Editing an antibody Fv against a Microviridae nonstructural protein

A glutamate on a short helix near the target's C terminus sits at the heart of this site, with leucines close by. The target is a nonstructural protein from Microviridae sp., possibly just one domain of it, and the binder is an antibody Fv with a heavy chain (HC) and a light chain (LC). Nothing here is measured in a lab: every structure and every outcome comes from a prediction model.

Target sequence: MKTELYTIYDSVAQVHNKPFHQTNRNVAIRTTADLTNDPTTEVSKNPEHYSLFYLGTYDDTNASLELAEPMEHVLNCTELVQQ

Starting Fv: VH: EVQLVQSGAEVKKPGASVKVSCKASGYTFTSSLMYWVRQAPGQGLEWIGEIYISINIKNFNEKFKSRATLTVDTSTSTAYLELSSLRSEDTAVYYCARSDFDYYWGQGTLVTVSS VL: DIQMTQSPSSLSASVGDRVTITCKASQNNPYSLAWFQQKPGKAPKGLIYSLNRLESGVPSRFSGSGSGTDFTLTISSLQPEDFATYYCQQKYKALRTFGQGTKVEIK

Predicted structure:
Amino acid sequence: MKTELYTIYDSVAQVHNKPFHQTNRNVAIRTTADLTNDPTTEVSKNPEHYSLFYLGTYDDTNASLELAEPMEHVLNCTELVQQ
Amino acid sequence: EVQLVQSGAEVKKPGASVKVSCKASGYTFTSSLMYWVRQAPGQGLEWIGEIYISINIKNFNEKFKSRATLTVDTSTSTAYLELSSLRSEDTAVYYCARSDFDYYWGQGTLVTVSS
Amino acid sequence: DIQMTQSPSSLSASVGDRVTITCKASQNNPYSLAWFQQKPGKAPKGLIYSLNRLESGVPSRFSGSGSGTDFTLTISSLQPEDFATYYCQQKYKALRTFGQGTKVEIK
Repeated sequence: MKTELYTIYDSVAQVHNKPFHQTNRNVAIRTTADLTNDPTTEVSKNPEHYSLFYLGTYDDTNASLELAEPMEHVLNCTELVQQ
Repeated sequence: EVQLVQSGAEVKKPGASVKVSCKASGYTFTSSLMYWVRQAPGQGLEWIGEIYISINIKNFNEKFKSRATLTVDTSTSTAYLELSSLRSEDTAVYYCARSDFDYYWGQGTLVTVSS
Repeated sequence: DIQMTQSPSSLSASVGDRVTITCKASQNNPYSLAWFQQKPGKAPKGLIYSLNRLESGVPSRFSGSGSGTDFTLTISSLQPEDFATYYCQQKYKALRTFGQGTKVEIK
């Protein structure tokens, strides 16, 4: 099974957080929206500092990792703030 | 095959409202972003707003935020743009589009606002 | 608001020419940069997303590049079907902004 790898970039710290995998892009976006709207997270406190990137795919049948080059910007977390 | 089919042309008077529909087929409607763009005659493209359908999150160009309403009907896989308080400068072709990554734009809906 | 400035606003070229269109953004977000093609009377068509990634079915003669606030669409050998208007687009802080367009005409 292939899964998709994502990271959240912190523009103030200038680092990408630890990668996480999701079944597909819609699930990655939903997870990121949950983070953006959870008042206990740093993402929710400063969503203008964070963005979601797609890194590539991971295939668990042979441990192959295929990176997107360059990584794909998916969205800025300000796009996911519930009003 | 993915298709976005928009409603037909509209002629409106200043001060009225228009509601443009965009019916999607060939994919899971709720799994995507839908955005709206307009193009005045002889002009470039202007983004109006967008909706992340499954999580009901909307973003708007500030220029339109007070007059534009984005809704969906998931039972018919149809997105709607409603623009109120129309003016002559709102005369344009209005497009719906699914994600930049997917190549899919509706055919456009001409809205003409004239006295 | 975010500004996207394309140059030139129009150009004339012959089949086989190398064509370069530039786009300057007021904000630095290169990975969100996209390019669209539009023919008269038609809806726009995606060409390039995430700065330099070709959309499916787009010929390899199209390429995107750039960094910071300066971006370029290149058509390495112009074909008859490439005469169109081209737009850049960037996303920044929940806003999508298009450039004003570049019309490519037959010489």

Numbering runs sequentially along each chain, without an antibody scheme. The glutamate is target E79. At the start it makes a salt bridge with LC K91 and hydrogen bonds with HC Y52 and, through its backbone, HC N59. The like-charged HC E50 lies nearby.

The first trial pairs HC I55V with LC S32T. I55, in CDR-H2, rests against target R30, while S32, in CDR-L1, only grazes target H73. This variant's predicted affinity is higher than the starting design's, so both edits stay. V55 contacts target I29 as well as R30, and T32 still just brushes H73. HC T30 gains a hydrogen bond to target N26, while LC Y49 and R53 lose their contact with target E72 and hydrogen bond to P70, respectively. Valine may fit this helix more snugly, but neither edit can be credited alone.

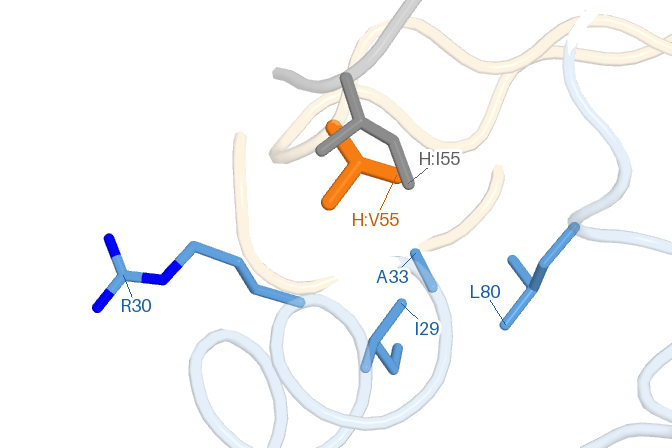
HC I55V by target I29, R30, A33 and L80, with the old side chain gray, the new one orange and the target blue. In every panel, a dashed line is a polar contact in that particular model; the text counts only contacts that most of the models share.

Trial 2 is HC Y52W. The tyrosine lies against target I29, L75, E79 and L80 and hydrogen bonds to E79. The model reports improved binding, and W52 is carried forward. Tryptophan keeps all those contacts. Its larger ring probably covers the hydrophobic patch more fully, while the indole NH offers a donor for the glutamate.

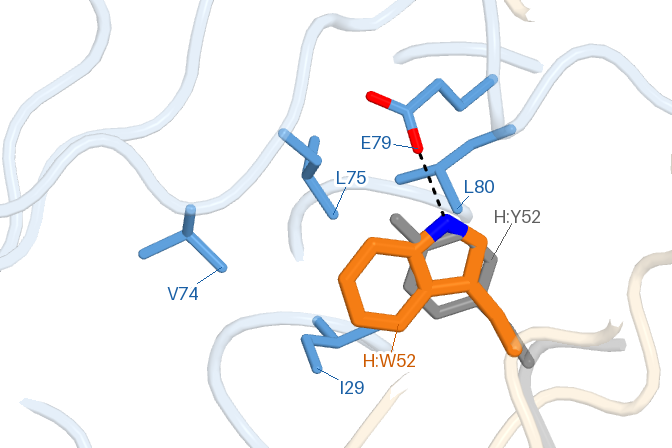
HC Y52W with target I29, V74, L75, E79 and L80.

Trial 3 combines HC T30S, W52I and N59R. T30 hydrogen bonds to target N26, W52 covers the patch beside E79, and N59 bonds to the E79 backbone. Relative to the best design so far, the set is predicted to strongly disfavor complex formation, and it is dropped. The model cannot place this variant reliably, so there are no new contacts to read. Isoleucine lacks both the ring and the donor, making it a plausible but unproven culprit.

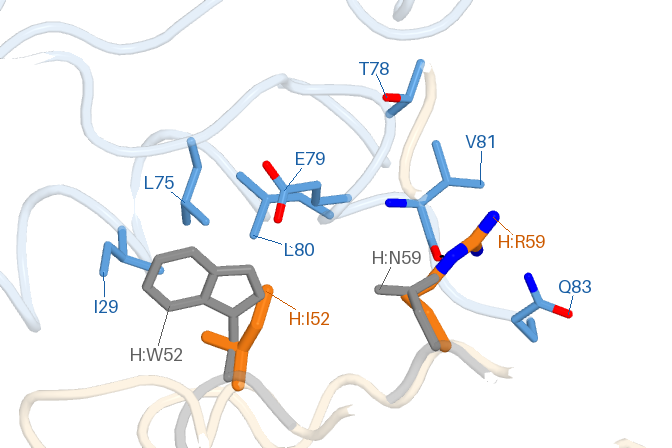
HC W52I and N59R near target I29, L75, E79 and L80.

Trial 4 makes HC W52Y, on that same patch, and LC K93G, where the CDR-L3 lysine leans on target T78. Predicted affinity is lower, and neither edit stays. Y52 keeps tryptophan's partners, G93 makes a backbone hydrogen bond to target N76, HC S54 bonds to N26, and HC N59 settles against E79. These additions evidently don't make up for the smaller ring, the lost lysine, or both.

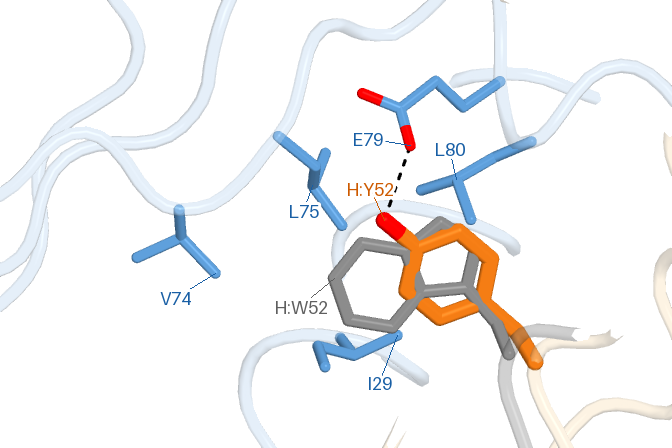
HC W52Y with target I29, V74, L75, E79 and L80.

Trial 5 changes CDR-L1 with LC N29D and Y31F. N29 scarcely reaches target N76, and Y31 sits against F53 and H73. Modelled binding improves, and both edits are kept. D29 now hydrogen bonds to N76, and F31 retains both partners. A carboxylate is a good acceptor for an asparagine amide, and the aromatic patch appears not to need a hydroxyl, though their shares of the gain are unknown.

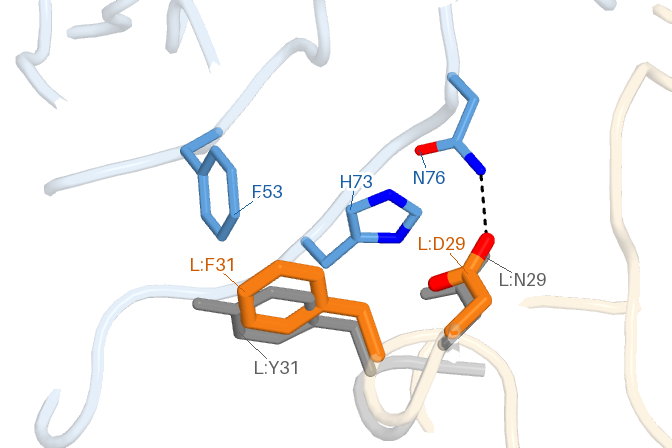
LC Y31F and N29D with target F53, H73 and N76.

Trial 6 brings HC L33W, HC I57V and LC D29F. L33 lightly touches target E79, I57 lies against L80 and Q82, and D29 holds N76. Complex formation looks far less favorable in the model, so the set is discarded. No dependable binding arrangement emerges. Tryptophan might crowd E79, valine has less reach, and phenylalanine cannot replace aspartate's hydrogen bond; any of these could contribute.

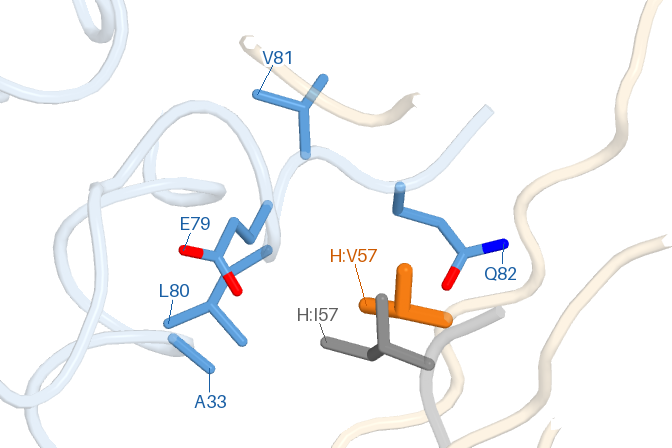
HC I57V near target A33, E79, L80, V81 and Q82.

Trial 7 is HC S32R, HC F101K and LC R53L. S32 has no consistent target contact, F101 in CDR-H3 rests on target E72, and R53 rests on P70. The computed affinity is higher than that of the best design so far, and all three edits go forward. R32 forms a salt bridge with E72 and lies along target R25 despite their like charges. K101 and L53 keep their predecessors' partners, and LC F31 adds target Y9. Positive charge plausibly suits E72, and leucine suits the nonpolar proline ring, but the effects aren't separated.

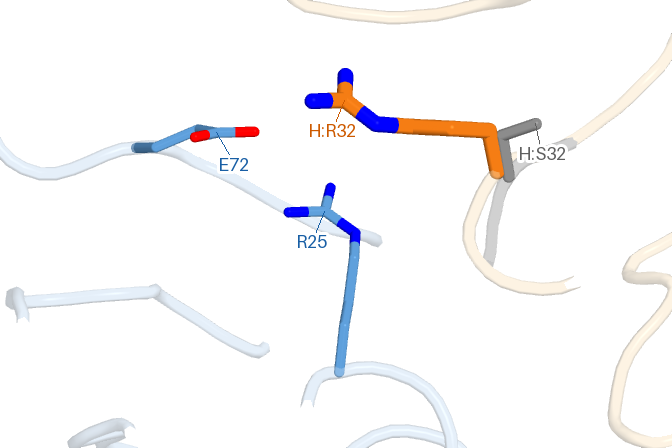
HC S32R with target R25 and E72.

Trial 8 pairs HC I57V with LC F31G. I57 contacts target L80 and Q82, and F31 contacts Y9, F53 and H73. The model gives heavily impaired binding, and the pair is rejected. V57 keeps only L80, G31 hardly meets H73, and HC S31 and R32 lose their hold on target R25. Removing a whole ring from the aromatic patch is the likelier cause, although I57V is present in trial 6 too and cannot be cleared.

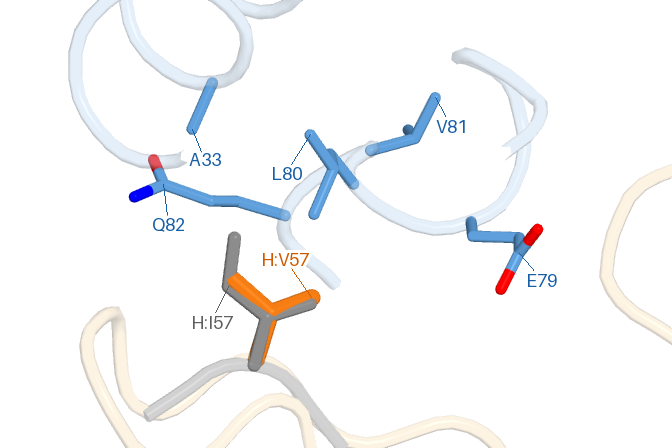
HC I57V beside target A33, E79, L80, V81 and Q82.

Trial 9 is HC Y103D, at a CDR-H3 position with no regular target contact. It seems to leave predicted complex formation about the same and isn't adopted. D103 stays off the target too, yet HC R32 loses its R25 contact and E72 salt bridge. So that bridge may be dispensable, and it may not explain the gain in trial 7.

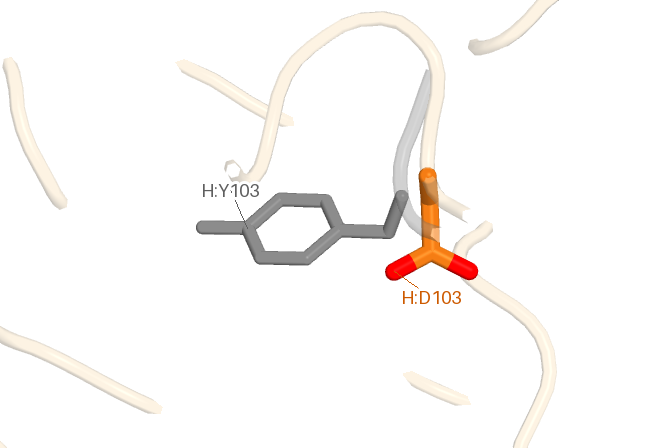
HC Y103D, with no target residue close enough to draw.

Trial 10 combines HC Y103D with LC P30Y in CDR-L1; neither original residue engages the target steadily. Predicted affinity is essentially unchanged, and the best design so far stands. Neither replacement finds a partner, and HC R32 loses the same contacts again.

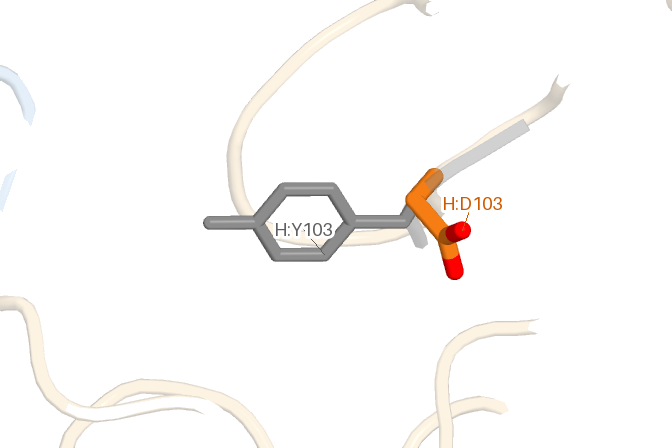
HC Y103D, again without a target residue in drawing range.

Trial 11 makes LC P30Y alone, replacing that noncontacting proline. Modelled binding is about unaltered, so the edit is left out. Y30 makes no lasting contact despite sitting between LC D29 and F31. An added ring presumably needs a surface to lie on.

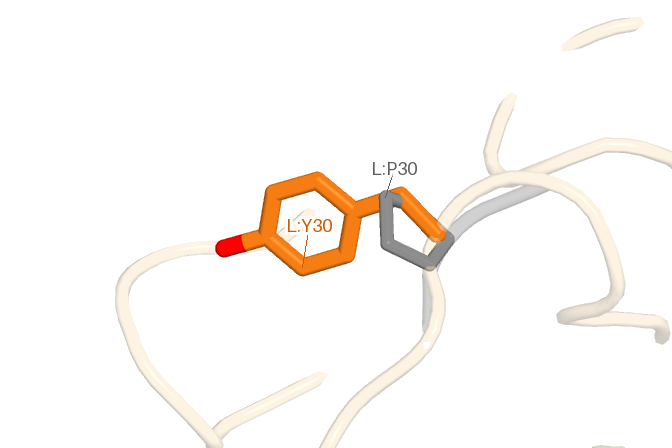
LC P30Y, with no target residue near enough to show.

Trial 12 is HC W52Y alone, where tryptophan covers target I29, L75 and L80 and bonds to E79. The model disfavors the complex relative to the best design so far, and W52 stays. Tyrosine has the same partners and also bonds to E79, so the difference probably lies in how much surface the ring buries. This agrees with trial 2 and could account for trial 4.

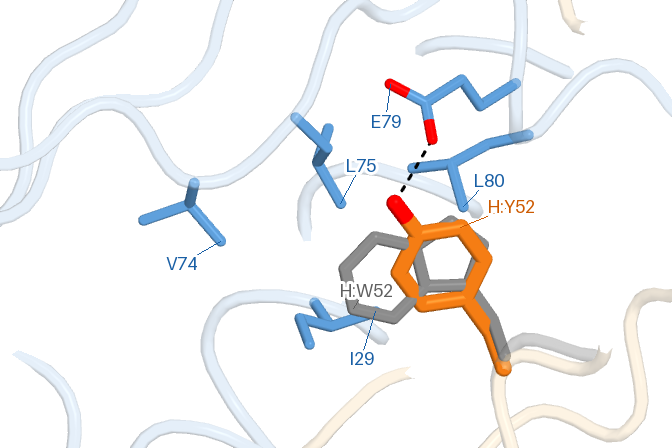
HC W52Y against target I29, V74, L75, E79 and L80.

Trial 13 is LC A94D, at a CDR-L3 alanine that sits against target E79. Affinity is predicted to be lower, and the alanine is retained. D94 only skims T78 and E79, although LC K93 gains contact and a backbone hydrogen bond with T78. Repulsion between the two carboxylates is the likely cost.

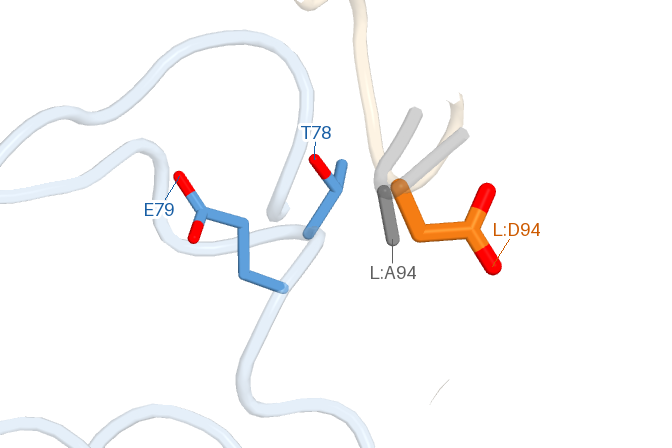
LC A94D beside target T78 and E79.

Trial 14 is HC L33V, where the CDR-H1 leucine just reaches target E79. The model shows impaired binding, so L33 remains. Valine has no steady target contact. So small a loss hardly explains the result; leucine may also support the neighboring loops.

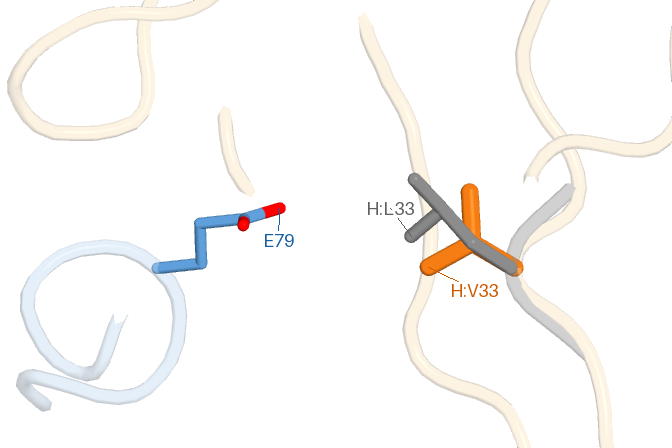
HC L33V near target E79.

Trial 15 groups HC Y103D, LC P30Y and LC L95V, none at a position in steady contact with the target. Predicted complex formation is more or less unaffected, and the edits aren't kept. The new residues stay off the target, and HC R32 loses its R25 and E72 contacts, as in every Y103D variant.

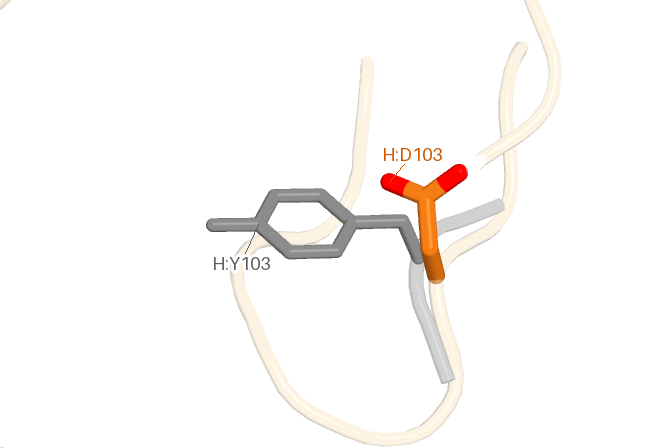
HC Y103D, with no target residue close enough to appear.

The overall best is the trial 7 design, carrying HC S32R, Y52W, I55V and F101K with LC N29D, Y31F, S32T and R53L. Its predicted binding is far better than the start's, and the model is confident about its interface.

Final Fv: VH: EVQLVQSGAEVKKPGASVKVSCKASGYTFTSRLMYWVRQAPGQGLEWIGEIWISVNIKNFNEKFKSRATLTVDTSTSTAYLELSSLRSEDTAVYYCARSDKDYYWGQGTLVTVSS VL: DIQMTQSPSSLSASVGDRVTITCKASQNDPFTLAWFQQKPGKAPKGLIYSLNLLESGVPSRFSGSGSGTDFTLTISSLQPEDFATYYCQQKYKALRTFGQGTKVEIK

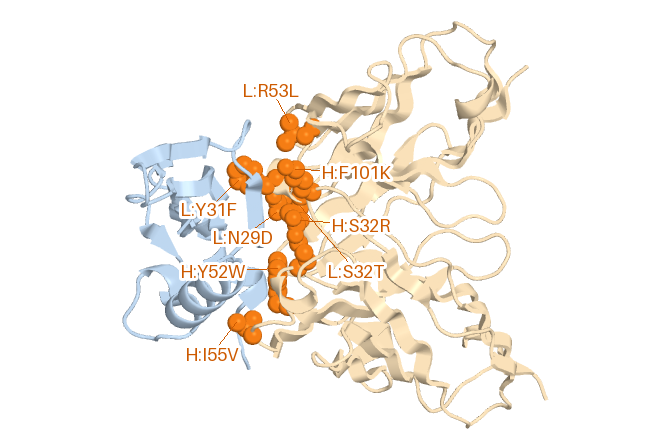
The whole final complex, with the target pale blue, the binder pale orange and side chains that differ from the start as orange spheres.

The predictions most clearly favor a large aromatic with a hydrogen bond donor at HC 52, tryptophan over tyrosine, covering target I29, L75 and L80 and bonding to E79. Around E79 they favor alanine over aspartate at LC 94 and leucine over valine at HC 33. LC K91 and HC N59 supply polar partners there, though neither is tested alone.

With support only from grouped edits, they favor a ring at LC 31 for target Y9, F53 and H73, an acceptor at LC 29 for N76, and aliphatic side chains at HC 55, HC 57 and LC 53 for I29, L80 and P70, respectively. Basic residues at HC 32 and 101 appear to suit E72, although the salt bridge seems optional. The modelled results argue against adding negative charge beside E79 or shrinking the rings on either patch, and show no gain from the edits tried at HC 103, LC 30 and LC 95.